Target: exclusion protein from Enterobacteriaceae.

Target sequence: MASVFTPEQREELKARIIGLVHRNKRMTMSQLERATGAGWHTVRRCLVDVVACGDLYISGKYGVFVSEQAYQAWCKTLKKADPALGPEVT

Starting minibinder sequence: SEEELEDYDGNDYYIYLRLKRVLERAPSSPKVEAARAILAELDAHVAANGGEPNHMLPSSDEQWDIVRDVIAQ

The predicted pose of the binder on its target:
């Protein structure tokens, strides 16, 4: 037995990550590490799974969103705060 | 800006872009040369996906450890 994690424990962490993104609208990897107390690799592995299932949307540049639509809406607010940061930073 | 970089720290594509910048001027070392090989793989993956920043980049945990360590230099 090399692992002590159960499938239920992994699913709980994924659910926590999904909930955090829904509450905060956008989370970066650093924010997720701090909020969950899990290591970067653990958070990253969970995100791979939840994105593959369609539960969250990820921008490799800007972070994690609840959906592609949420990402696009966030990009519109980004132009208000810093137009230079639009959908793709030039 | 430096504030922008803090906000995006930890995200795969941002780590990849940071790696490209660091390696432009990094002196050679065994770790730096390993990171250059990883960068070449990441470049190939980005090109194959049309440069799309909207997904996590494929790399092993060991590869990401090397990359993050080099960036922290």
């Amino acid at each position: 037995m090399a692992s002590v994690f159960t499938p239920e424990q992994r699913e709980e962490l994924k659910a926590r990550i999904i909930g955090l993104v829904h509450r905060n609208k956008r989370m970066t990897m650093s924010q997720l590490e701090r909020a969950t107390g899990a290591g970067w690799h653990t958070v990253r592995r969970c995100l791979v799974d939840v994105v593959a299932c369609g539960d969250l949307y990820i921008s490799g540049k800007y972070g994690v969103f609840v959906s592609e639509q949420a990402y696009q809406a966030w990009c519109k607010t980004l132009k208000k705060a810093d137009p230079a940061l639009g959908p793709e930073v030039t | 800006s430096e504030e922008e970089l803090e906000d995006y720290d930890g995200n795969d594509y941002y780590i990849y872009l940071r790696l490209k910048r660091v390696l432009e001027r990094a002196p050679s070392s065994p770790k730096v040369e390993a990171a250059r090989a990883i960068l070449a793989e990441l470049d190939a993956h980005v090109a194959a996906n049309g440069g799309e920043p909207n997904h996590m980049l494929p790399s092993s945990d060991e590869q990401w450890d090397i990359v993050r360590d080099v960036i922290a230099q």

All structures, and whether each change helped or hurt binding, were predicted by computation and never checked experimentally.

## Candidate 1

M56->Q/L57->D/D65->Q was predicted to destabilize the complex relative to the starting design, which remained the incumbent. Binder M56 had rested against target R44, V48 and I58, while the L57 backbone hydrogen-bonded to target R44, and D65 to target H41. The variant could not be placed reliably, perhaps because polar glutamine suited the largely hydrophobic patch poorly.

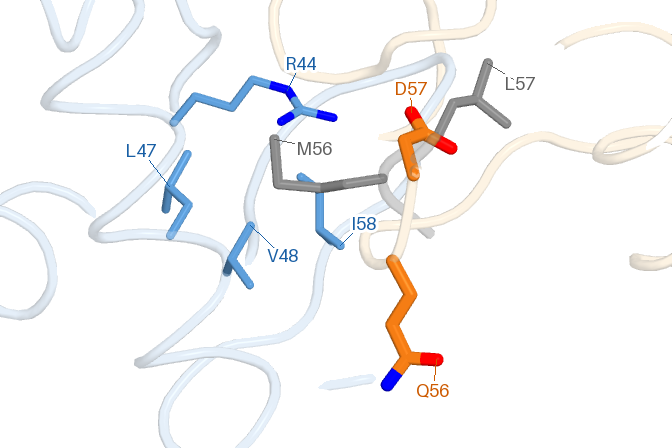
M56->Q/L57->D overlaid on the earlier pose, with old side chains in gray, new ones in orange and target R44, V48 and I58 in blue. Dashes in these pictures mark polar contacts in a single prediction; only those that persist from model to model count as bonds in the text.

## Candidate 2

With N11->K/L57->F/D61->E, the modelled interface deteriorated. Binder N11 had grazed target M29 and the G60–G63 loop, and binder D61 had a hydrogen bond to target H41 and a salt bridge to R45. No dependable pose emerged. All three replacements were larger, so crowding was one possible cause.

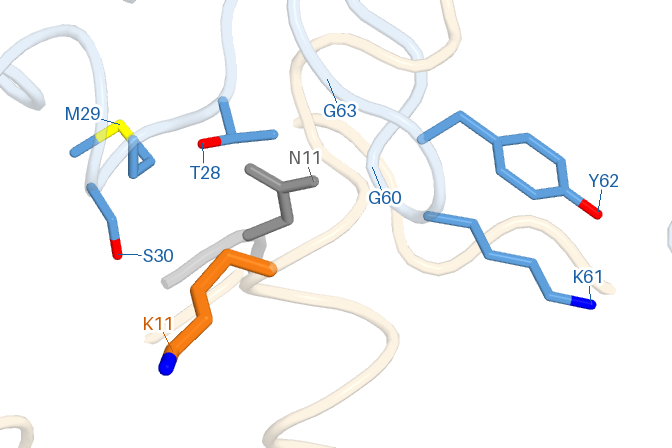
N11->K overlaid on the earlier pose, near target M29 and G60–G63.

## Candidate 3

Y8->F/L57->D/D61->N gave a predicted loss, and its placement was uncertain. Binder Y8 had lain against target R26, Y62 and W74, and phenylalanine kept the ring but dropped the hydroxyl. Asparagine at binder position 61 removed the charge that had paired with target R45, which may have contributed.

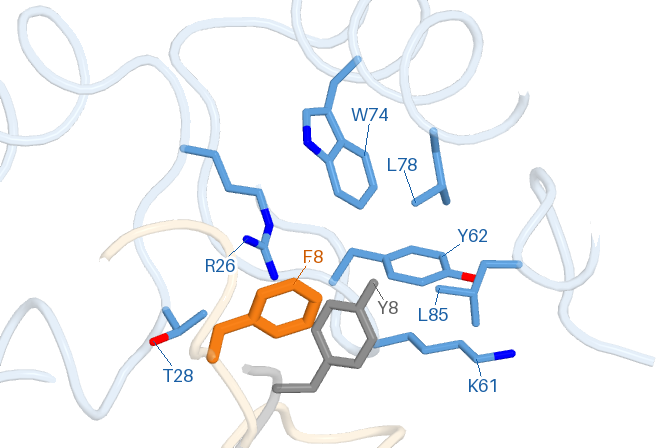
Y8->F on the earlier pose, among target R26, Y62 and W74.

## Candidate 4

H55->Y/M56->E/S59->H was a poorer predicted binder, with no trustworthy pose. Binder H55 and S59 had made only glancing contacts. The likelier liability was glutamate at position 56, which would have brought a charge against the nonpolar target residues V48 and I58, though it was not tested alone.

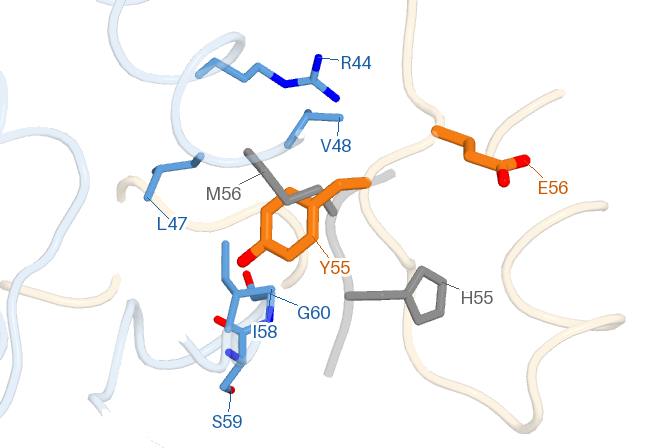
H55->Y/M56->E on the earlier pose, beside target R44, V48, I58 and G60.

## Candidate 5

G10->N/I15->H/M56->I produced a predicted gain and became the incumbent, carrying all three mutations forward. Binder N10 kept the backbone hydrogen bond to target W40, and H15 lay against that tryptophan as isoleucine had. Binder I56 retained target V48 and I58 and traded R44 for V51, a hydrophobic setting that plausibly suited its branched side chain.

The pose also shifted. Binder D9 now met target T28 and M29 and hydrogen-bonded to the M29 backbone, while binder Y8 left target Y62 and binder Y13 left target G60. No single mutation could be credited.

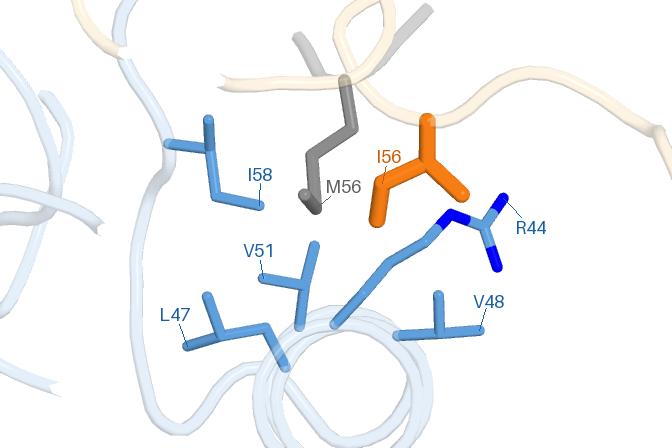
M56->I with target R44, V48, V51 and I58.

## Candidate 6

D9->S/D12->N/Y14->L brought a large predicted loss against the new incumbent. Binder D9 had nestled against target T28, M29 and G63, with hydrogen bonds to the M29 and K61 backbones. Binder D12 had formed a salt bridge with target R44, whereas Y14 had no lasting contact. Removing both carboxylates may explain why the variant found no convincing pose.

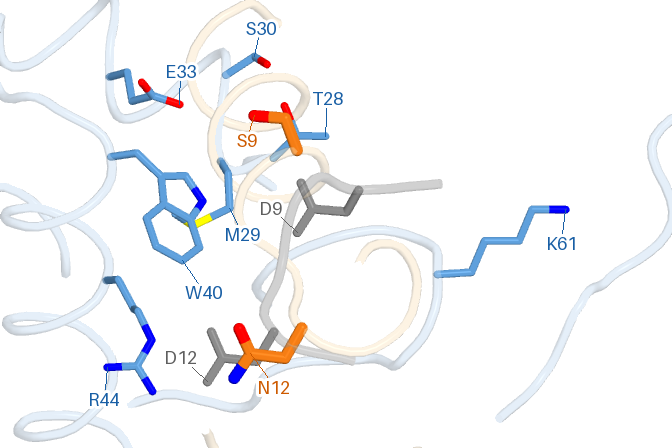
D9->S/D12->N on the earlier pose, with target T28, M29, R44 and K61.

## Candidate 7

The modelled interface deteriorated with E6->Q/P27->E/L57->P. Binder E6 and P27 had no persistent target contacts, and L57 had bonded to target R44 through its backbone. The new pose was unreliable, and the old contacts did not reveal which mutation was responsible.

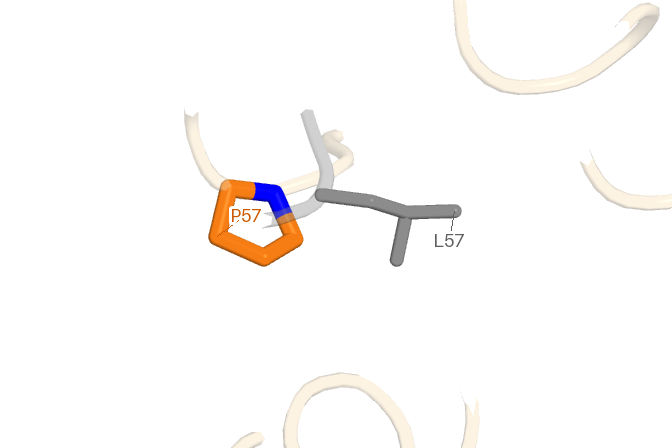
L57->P, with no target residue near enough to draw.

## Candidate 8

Y14->N/L57->M/D61->S was predicted to destabilize the complex severely, and no credible pose was found. Binder D61 had touched and hydrogen-bonded to target H41, which the shorter serine might not reach. Binder Y14 had no steady target partner, so any cost there may have been indirect.

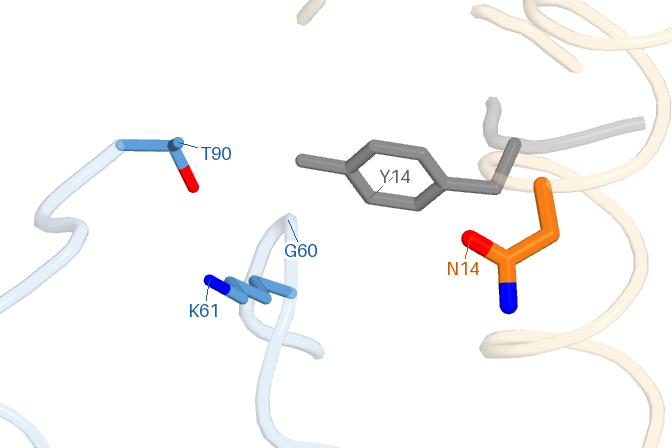
Y14->N on the earlier pose, with target G60, K61 and T90.

## Candidate 9

P30->A/D43->E/S59->L left predicted binding essentially unchanged, and the incumbent stayed. Positions 30 and 43, in the binder's second helix, held no steady target contact before or after. Leucine at binder position 59 gave up only a faint touch on target R44, apparently at little cost.

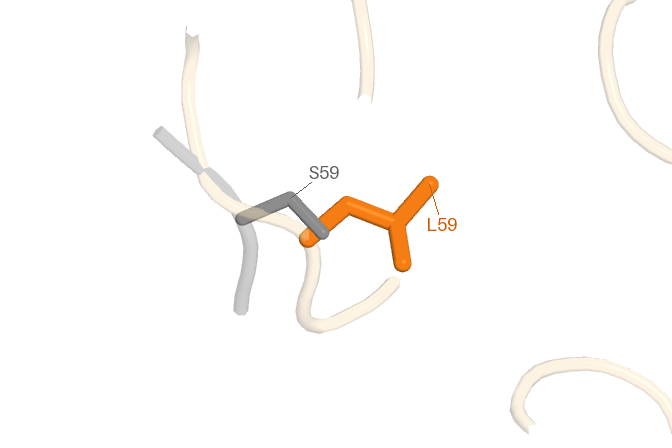
S59->L, with no target residue within drawing range.

## Candidate 10

Y8->V/N10->D/H15->S was a much poorer predicted binder and could not be positioned with confidence. Binder Y8 had leaned on target K61, while N10 and H15 both engaged target W40. Replacing two rings with small side chains probably removed useful packing surface.

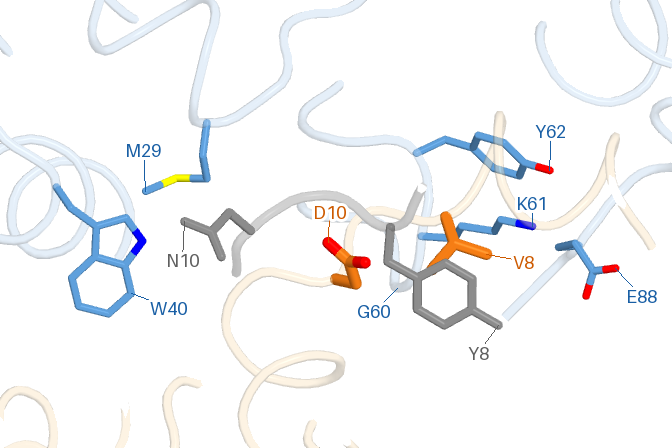
Y8->V/N10->D on the earlier pose, near target M29, W40 and K61.

## Candidate 11

E4->Q/P53->D/S59->T was predicted to be about neutral and was not kept. Binder position 4 lost a marginal contact with target K61, position 53 had no steady partner in either design, and T59 brushed target R44 as serine had. Binder H55 also lost its contact with target G60, which suggested that this contact was dispensable.

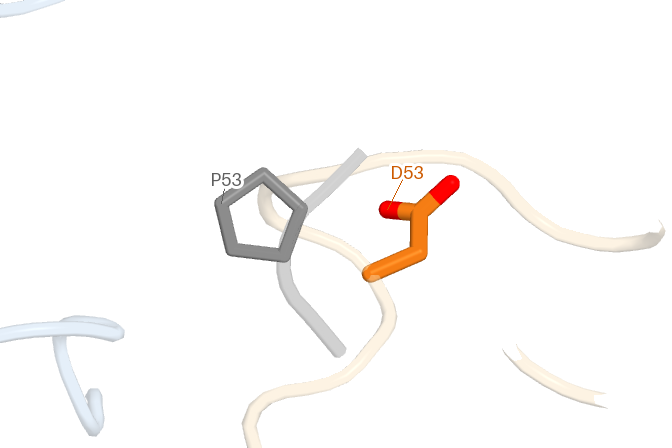
P53->D with the old binder overlaid on the new pose and no target residue close enough to show.

## Candidate 12

A large predicted loss followed D9->L/I56->M/L57->T, leaving the pose unresolved. Leucine at binder position 9 could not reproduce aspartate's hydrogen bond to the target M29 backbone. Restoring methionine at binder position 56 may also have loosened the fit against target V48, V51 and I58.

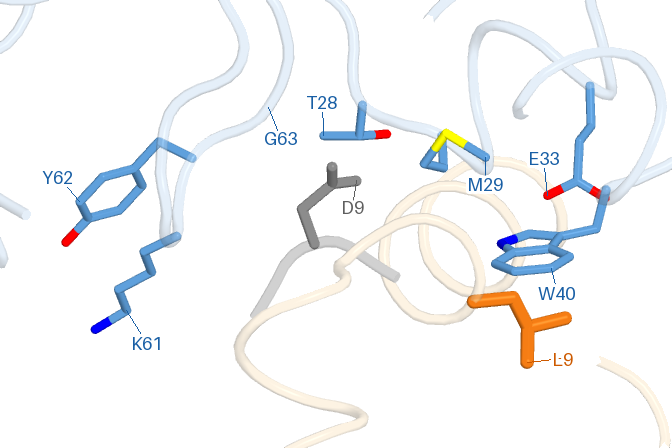
D9->L on the earlier pose, beside target T28, M29, K61 and G63.

## Candidate 13

With N11->I/I56->M/D61->E, the modelled interface deteriorated sharply. Binder N11 had skimmed target M29 and I58–G60, I56 had occupied the hydrophobic patch, and D61 had held target H41. The longer side chains at 56 and 61 may have fitted less well despite their similar chemistry, but there was no reliable pose to check.

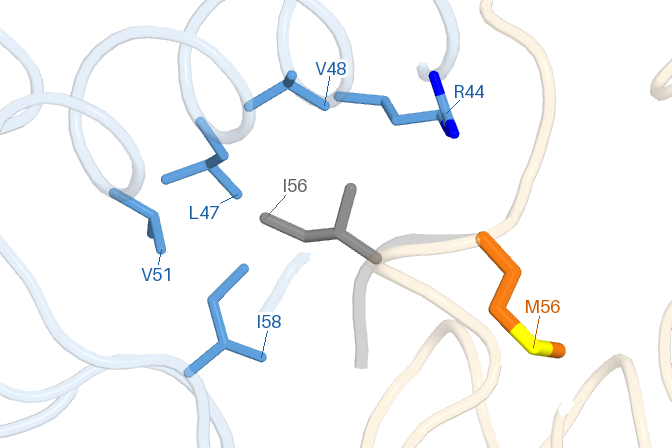
I56->M on the earlier pose, facing target V48, V51 and I58.

## Candidate 14

N10->W/D12->H/I56->M was predicted to destabilize the complex greatly, and its placement was doubtful. Histidine removed the negative charge that binder D12 had offered target R44, and tryptophan added bulk where the binder backbone had bonded to target W40. Either could have mattered, as could the return to methionine.

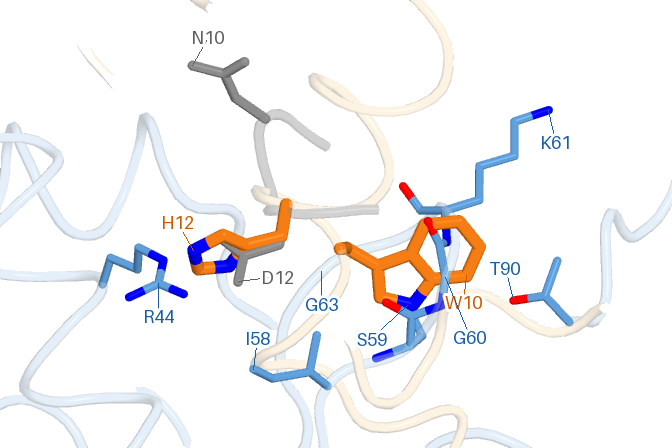
N10->W/D12->H on the earlier pose, with target R44 and I58–K61.

## Candidate 15

H55->W/S59->D/D61->Q made a far poorer predicted binder, without a well-defined pose. Binder H55 had lain along target I58, S59 and G60, where tryptophan may have been too bulky. Glutamine at binder position 61 may also have disturbed the hydrogen bond to target H41.

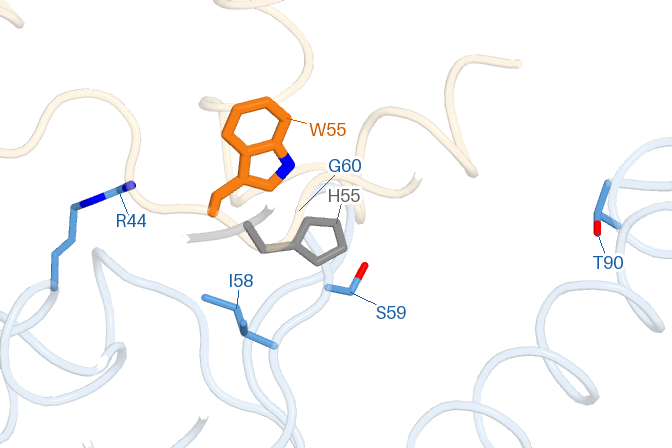
H55->W near target I58, S59 and G60.

## Candidate 16

H45->Y/H55->F/L57->P gave a large predicted gain and became the incumbent. Binder position 45 still had no steady target contact, F55 gave up histidine's packing on target I58–G60, and P57 kept the backbone hydrogen bond to target R44. Elsewhere, binder Y13 regained target G60, E52 hydrogen-bonded to that glycine's backbone, and P53 met target Y57, while I56 lost target I58.

The benefit therefore seemed indirect, perhaps from a reshaped or stiffer binder loop. L57->P had also appeared in the predicted loss of candidate 7, so proline alone could not be credited.

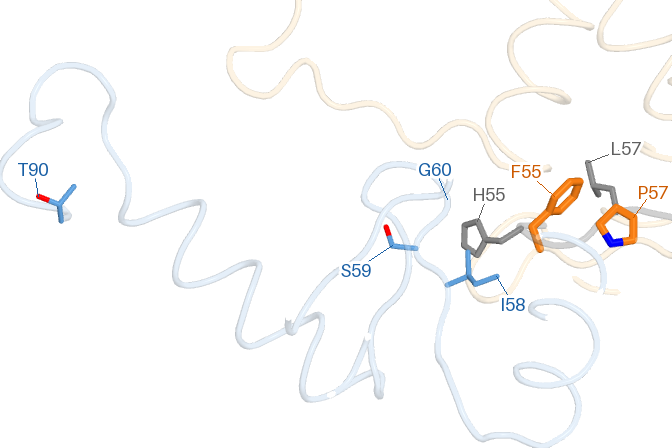
H55->F/L57->P with target I58, S59 and G60.

## The resulting design

Candidate 16 was the best overall, a far better predicted binder than the start, with a confidently modelled interface. It carried G10->N/I15->H/H45->Y/H55->F/M56->I/L57->P.

Final sequence: SEEELEDYDNNDYYHYLRLKRVLERAPSSPKVEAARAILAELDAYVAANGGEPNFIPPSSDEQWDIVRDVIAQ

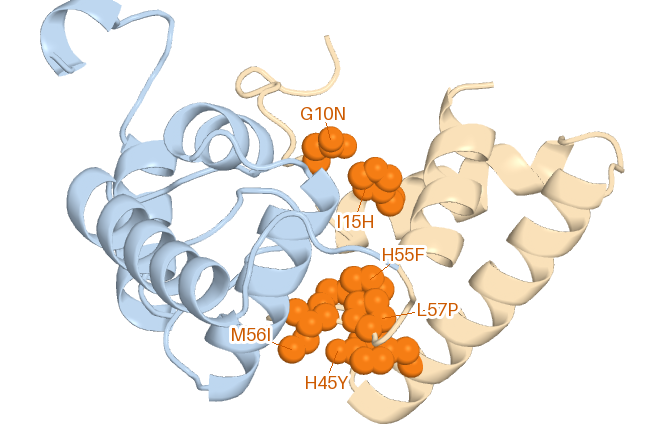
The whole final complex, with the target in pale blue, the binder in pale orange and side chains that differ from the start as orange spheres.

## What the predictions favored

The predictions favored aspartate at three binder positions: D9 against target T28 and M29, D12 paired with target R44, and D61 engaging target H41 and R45. Target W40 was surrounded by the broad side chains of binder H15, W64 and R68, and bonded to the N10 backbone. The target's V48, V51 and A52 patch appeared to suit a branched hydrophobic residue at binder position 56. Nearby, polar binder N11, E52 and N54 bonded to the backbone of the target's I58–G60 loop, and the best model combined F55 and P57 with Y45.

Binder positions 4, 30, 43, 53 and 59 tolerated the mutations in the neutral candidates. The predictions argued against replacing D9, D12 or D61, putting a polar or charged residue at 56, or shrinking Y8 and H15, although each warning rested on mutations made in combination.